Minibinder design against a Rhodobacterales Hint domain protein

The target is a Hedgehog/Intein (Hint) domain-containing protein from Rhodobacterales.

Target sequence: MTIHAKVTAANSTAGLDHGLAIGTPVLSSEGMMPVEYLHPGDRIITRQGARKLIAIELTVVQNARVVRIAHGVLGKDRPAEDMIVTPDQPILIRDWRAKAMTGAEVALIAAAYLVDGEYIRAEVVPELRLYSLRFEEDVVIYAGDLELFCTTAPVAA

Starting binder: SKFLKLAKQVLKTMKQILKSKTMQEVIKYGEDLAKEGKIKEVFIFIRFMYKLIGNKLAEAAEEGLEFASPENIKLFKKLEKLYNQVIVAYHQ

The two are predicted to dock like this:
Amino acid sequence: MTIHAKVTAANSTAGLDHGLAIGTPVLSSEGMMPVEYLHPGDRIITRQGARKLIAIELTVVQNARVVRIAHGVLGKDRPAEDMIVTPDQPILIRDWRAKAMTGAEVALIAAAYLVDGEYIRAEVVPELRLYSLRFEEDVVIYAGDLELFCTTAPVAA
Amino acid sequence: SKFLKLAKQVLKTMKQILKSKTMQEVIKYGEDLAKEGKIKEVFIFIRFMYKLIGNKLAEAAEEGLEFASPENIKLFKKLEKLYNQVIVAYHQ
Repeated sequence: MTIHAKVTAANSTAGLDHGLAIGTPVLSSEGMMPVEYLHPGDRIITRQGARKLIAIELTVVQNARVVRIAHGVLGKDRPAEDMIVTPDQPILIRDWRAKAMTGAEVALIAAAYLVDGEYIRAEVVPELRLYSLRFEEDVVIYAGDLELFCTTAPVAA
Repeated sequence: SKFLKLAKQVLKTMKQILKSKTMQEVIKYGEDLAKEGKIKEVFIFIRFMYKLIGNKLAEAAEEGLEFASPENIKLFKKLEKLYNQVIVAYHQ
């Protein structure tokens, strides 16, 4: 059984909380791979160990709202290069921000709440190619040297 | 530098507002950055914490919580003045 990437056009105002922008490097068992090169069955390195990618879906969003995260703003080489994420993307935060916002040493914080207007900025881009990764369980993957939360496969409609 | 002097005043005022042990530890990290002369990192820290304090104060005022005391409101007004000076100094 082969699960193919599905191309879906989406409303420009929608935030997609599970999608990675085209070109985002993802840590797999084969090394860092741009997200668009991943296929179902690939082993992705997660905080819970290697996990099999069940499905990958492409959504193209016009006039997309994004958060741009400057190189190194979340820690040394975190991210290793400037990176675009969706505003709803939960990021595992291990620095002073986690304690400041939640009191905990580590917290999942949506990118929108990290916006500072200078080095983490809300932007609108003309077109965003967004790759949604699905696994059998919720995982935290390594993308652009950030720890990004990926939720379980969606319930079939 | 002018930025670092203002940043230290901002951090001191933040310590007067955020008195919990957890928040004191967070602000100490910001103070250490200032001592090390890490201007960009201090600026990032101050912008984030200023927004956080402002949001907490607004929420507390709406809910009638102790954090929105007359003392903390006065301190926040002082913080705002210093913060605006820090913003200007950073971009010079």

All structures and binding effects here are predicted by computation; none comes from an experiment.

1. Met23Trp + His91Arg in the binder is predicted to bind far worse than the starting design, which remains the current lead. Before the edits, Met23 in helix 2 rests against target Ala100, and His91 in helix 4 hydrogen-bonds to target Glu118. The mutant cannot be placed reliably on the target, so its contacts are unknown. A rigid indole may not fit where flexible methionine does, but either edit could be responsible.

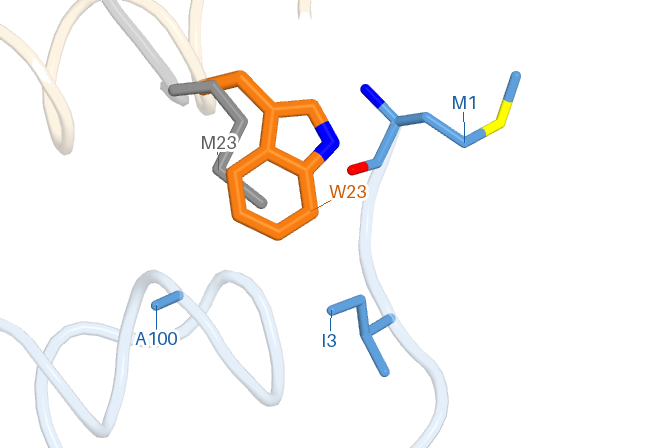
Binder edit Met23Trp with target Met1, Ile3 and Ala100, showing the old side chain in gray, the new one in orange and target residues in blue. The close-ups each come from a single predicted structure, whose polar contacts are dashed; the text goes by what most predictions agree on, which may be fewer bonds.

2. Lys40Met + Tyr90Met underperforms the current lead in silico. At binder loop position 40, methionine lies against target Tyr119 as lysine does. In helix 4, Tyr90 hydrogen-bonds to that same target tyrosine, whereas Met90 has no hydroxyl and finds no lasting contact. The bond from binder His91 to target Glu118 also disappears. Losing these polar contacts with nothing in return may contribute, though the edits are not separated.

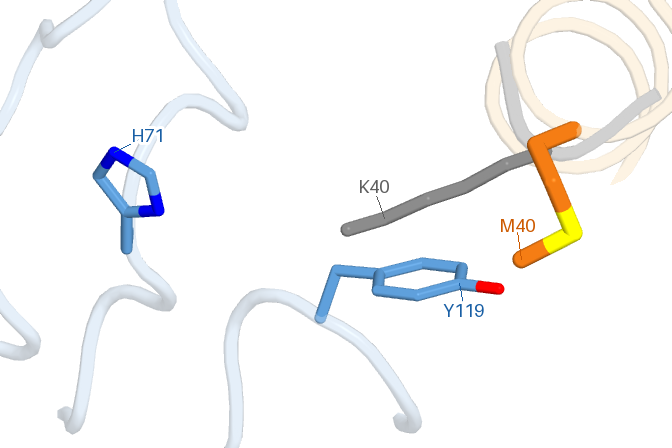
Binder edit Lys40Met with target His71 and Tyr119.

3. Ile44Met + Phe45Leu gives a predicted loss. Both helix 3 positions keep their partners: target Val73 and Tyr119 for residue 44, and target Trp96 for residue 45. Farther along the helix, however, binder Met49 loses target Trp96 and binder Leu52 loses target Met101. This suggests that even swaps among hydrophobic residues can alter how the whole helix sits.

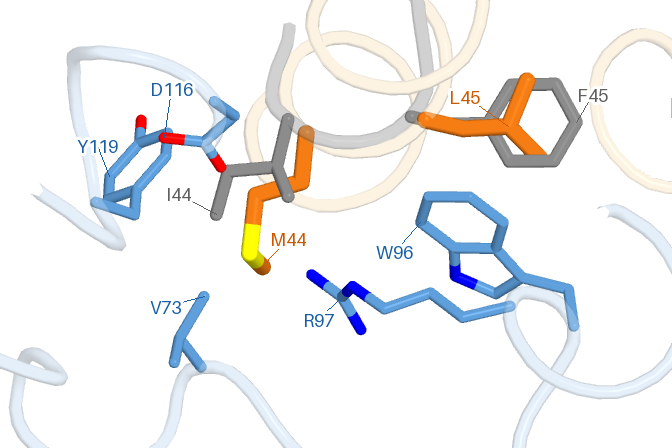
Binder edits Ile44Met + Phe45Leu with target Val73, Trp96 and Tyr119.

4. Phe45Ile alone is predicted to bind worse. The current lead sets Phe45 against target Trp96, while the mutant yields no trustworthy bound arrangement. Isoleucine is hydrophobic too, but shorter and branched near the backbone, so it probably cannot match the broad face that a phenyl ring offers the indole.

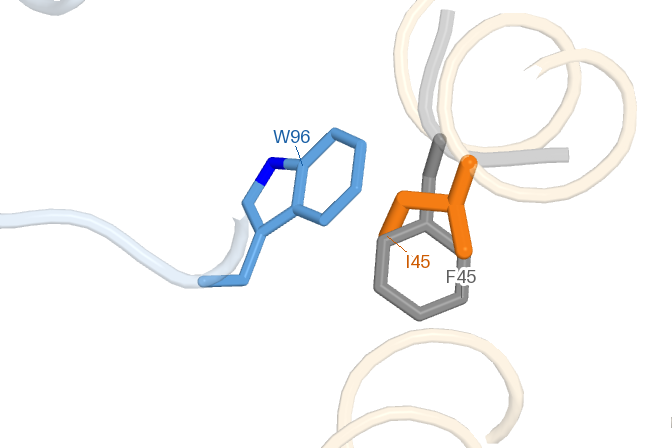
Binder edit Phe45Ile with target Trp96.

5. Ile44Tyr + Phe45Met produces a large predicted loss. The modelled complex is too uncertain to show what replaces the contacts of Ile44 with target Val73 and Tyr119, or of Phe45 with target Trp96. Added bulk at 44 and the missing ring at 45 are both plausible causes.

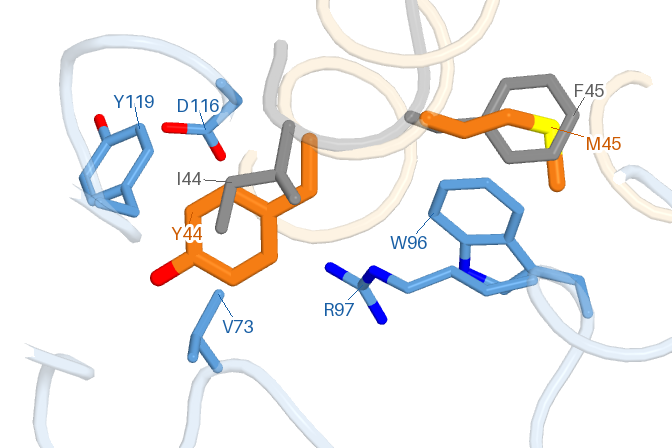
Binder edits Ile44Tyr + Phe45Met with target Val73, Trp96 and Tyr119.

6. Phe48Leu leaves predicted binding about the same and is not carried forward. From helix 3, Phe48 reaches target Trp96, Arg97, Met101 and Leu114; the smaller leucine retains only Trp96 and Arg97. Binder Ile44 also loses target Val73, and binder Met49 loses target Ala100. The contacts do not explain why this thinner interface fares equally well.

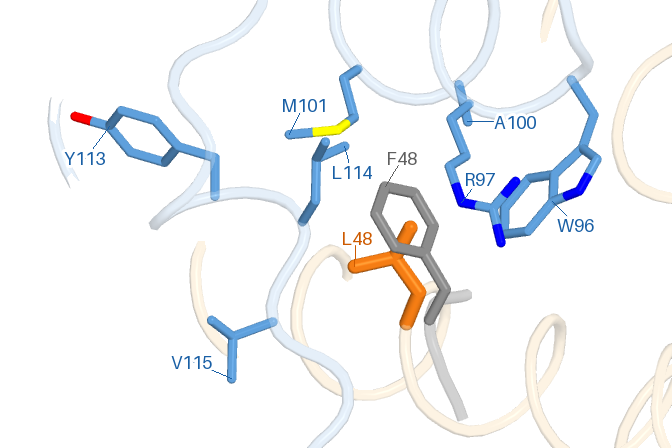
Binder edit Phe48Leu with target Trp96, Arg97, Met101 and Leu114.

7. Val26Ile + Ile44Trp underperforms by a wide margin in silico. In the current lead, Val26 in helix 2 touches target Lys99 and Ala100, while Ile44 meets target Val73 and Tyr119. Both edits add volume, and no dependable binding geometry emerges. Crowding is a reasonable inference, although it cannot be assigned to one position.

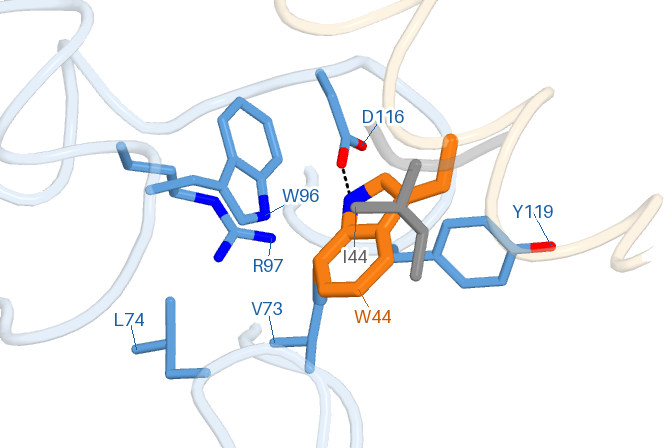
Binder edit Ile44Trp with target Val73, Leu74, Trp96 and Tyr119.

8. Leu4Met + Lys51Gln is predicted to bind better and becomes the current lead. Binder position 4, in helix 1, has no persistent target contact before or after. In helix 3, Lys51 hydrogen-bonds to the backbone of target Val115, whereas Gln51 bonds to the backbone of target Asp116 and nestles against that residue. The shorter, neutral amide may suit this loop better, though an indirect contribution from Met4 remains possible.

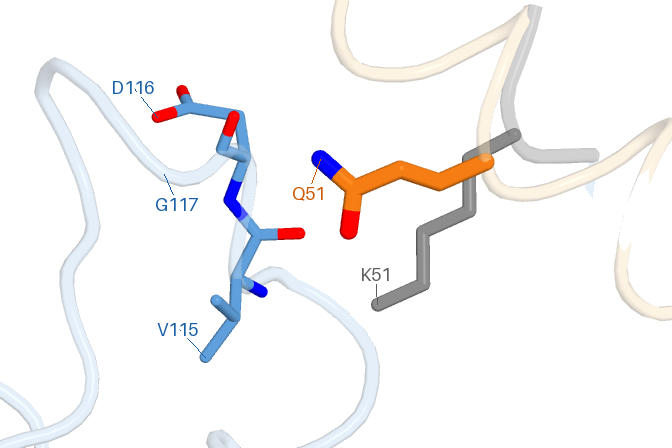
Binder edit Lys51Gln with target Val115, Asp116 and Gly117.

9. With Glu25Lys + Phe48Tyr, predicted binding is far worse, and the binder's placement is unresolved. Glu25 in helix 2 forms a salt bridge with target Lys99, so a lysine there would bring like charges together. Tyr48 would add a hydroxyl to the largely nonpolar surroundings of Phe48, which include target Trp96, Met101 and Leu114. Either change could account for the loss.

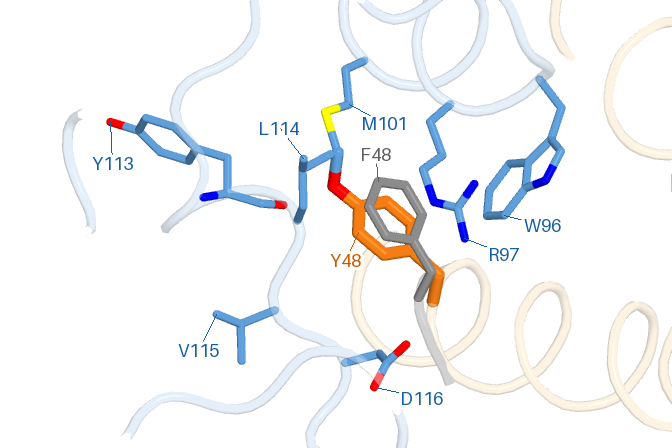
Binder edit Phe48Tyr with target Trp96, Arg97, Met101 and Leu114.

10. Arg47Ala outperforms the current lead in silico and is kept. Arg47, in helix 3, hydrogen-bonds to the backbone of target Asp116 and lies along Asp116, Gly117 and Glu118. Alanine gives up the bond but still touches target Asp116 and Glu118. Binder Gln51 and His91 also lose their hydrogen bonds to the target, and binder Lys40 leaves target Tyr119. These losses do not explain a gain; perhaps a small, helix-favoring side chain simply fits against the loop more easily.

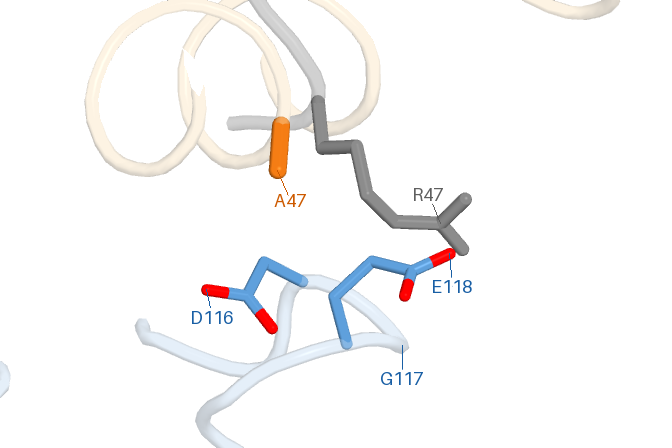
Binder edit Arg47Ala with target Asp116, Gly117 and Glu118.

11. Phe43Tyr brings a predicted loss. Either ring at this helix 3 position contacts target Glu118 and Tyr119, and tyrosine adds a hydrogen bond to the glutamate. The new bond may not repay the cost of stripping water from the hydroxyl and carboxylate, but the contacts themselves reveal no defect.

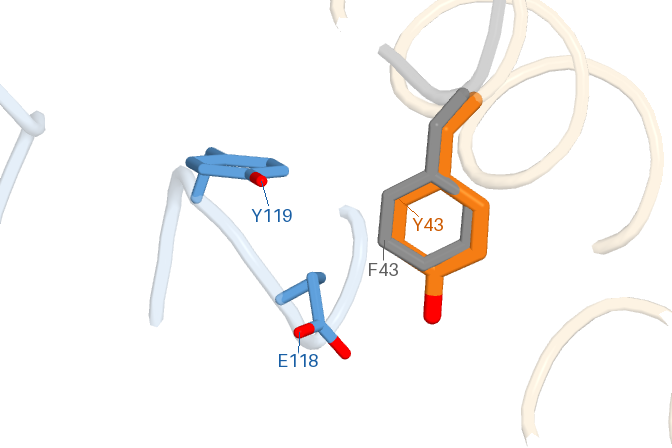
Binder edit Phe43Tyr with target Glu118 and Tyr119.

12. Ala47Tyr is predicted to bind much worse. Tyrosine keeps alanine's contact with target Asp116 but loses Glu118, and its neighbors rearrange. Binder Lys40 regains target Tyr119 and binder Ile44 picks up target Asp116, while binder Phe43, Met49 and Gln51 lose target Tyr119, Trp96 and Asp116, respectively. A bulky ring probably displaces helix 3, consistent with alanine also being favored over arginine here.

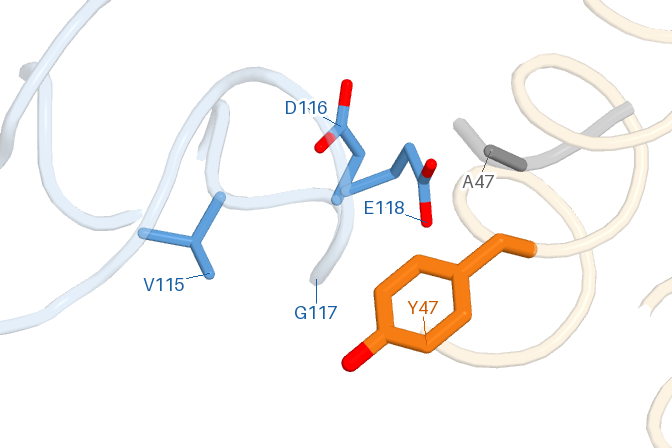
Binder edit Ala47Tyr with target Val115, Asp116, Gly117 and Glu118.

13. Met49Glu causes a large predicted loss. Met49 extends from helix 3 onto target Trp96 and Ala100, whereas the mutant has no credible docked structure. Burying a carboxylate against these nonpolar side chains is likely to be costly, because they cannot replace the water it would shed.

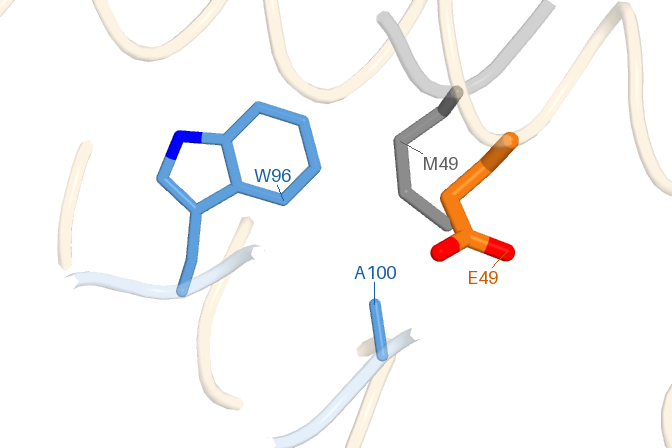
Binder edit Met49Glu with target Trp96 and Ala100.

14. Phe45Trp + Glu59Asn underperforms in silico. Trp45 meets target Trp96 as phenylalanine does, and binder position 59, later in helix 3, makes no sustained target contact in either form. The contacts leave the loss unexplained. A shape preference for phenylalanine would fit every substitution tried at 45, but Asn59 could also destabilize the helix.

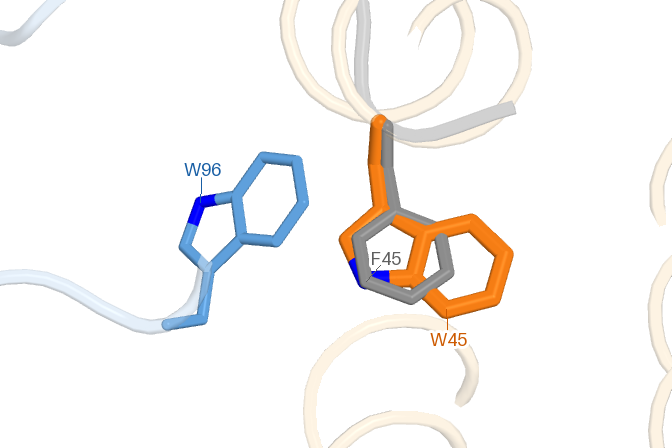
Binder edit Phe45Trp with target Trp96.

15. Phe43Pro + Lys77Glu delivers a predicted gain, and both edits are retained. Where Phe43 lies against target Glu118 and Tyr119, proline only grazes Tyr119. Binder Ala47 now reaches target Tyr119, while binder Tyr90 loses its hydrogen bond to it and binder Met49 loses target Ala100. Position 77, in helix 4, has no stable target contact either way. Proline near the start of helix 3 may let the helix settle differently against the loop, but the charge reversal could also matter.

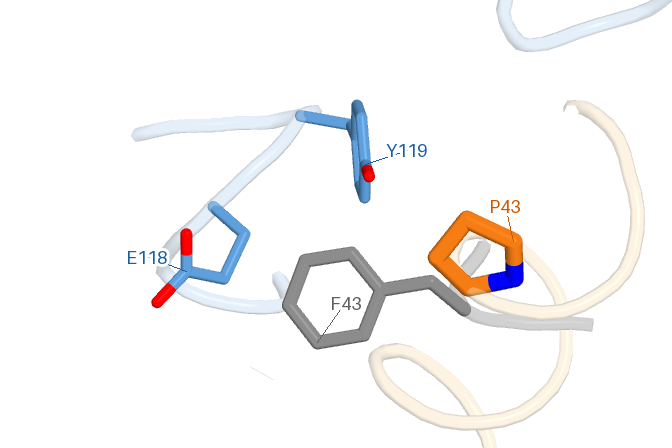
Binder edit Phe43Pro with target Glu118 and Tyr119.

The best design overall is mutant 15, carrying Leu4Met + Phe43Pro + Arg47Ala + Lys51Gln + Lys77Glu. It is predicted to bind far better than the starting design, and its interface is modelled with confidence.

Final binder: SKFMKLAKQVLKTMKQILKSKTMQEVIKYGEDLAKEGKIKEVPIFIAFMYQLIGNKLAEAAEEGLEFASPENIKLFEKLEKLYNQVIVAYHQ

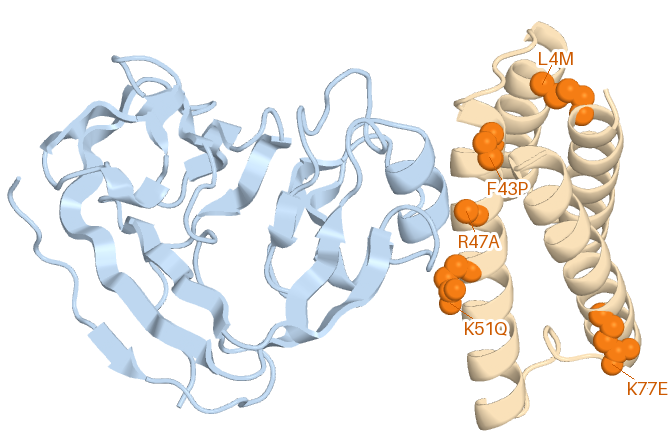
The whole final complex, with the target in pale blue, the binder in pale orange and side chains that differ from the start as orange spheres.

The predictions favor a binder with a closely fitted hydrophobic face over the target helix bearing Trp96 and Ala100. Binder Tyr29, Phe45, Phe48 and Met49 gather around target Trp96, while binder Met23, Val26 and Leu52 cover target Ala100. Phenylalanine fares best of the residues tried at 45, position 48 tolerates leucine, and 49 appears to need a nonpolar side chain. Alongside, binder Thr22 touches target Lys99 and the acidic Glu25 pairs with its charge.

Against the target loop from Asp116 to Tyr119, the predictions favor compact binder residues: alanine at 47 most clearly, with Ile44 retained and Ile87 touching target Glu118. Pro43 and Gln51 belong to favored designs, though each arrives with another edit. Extra hydrogen bonds to this loop are no assurance of better predicted binding.

Single edits argue against a bulky side chain at binder position 47, a negative charge at 49, tyrosine at 43 and isoleucine at 45. Paired edits suggest, less firmly, avoiding large aromatics at 23 and 44, a positive charge at 25 and a hydroxyl at 48.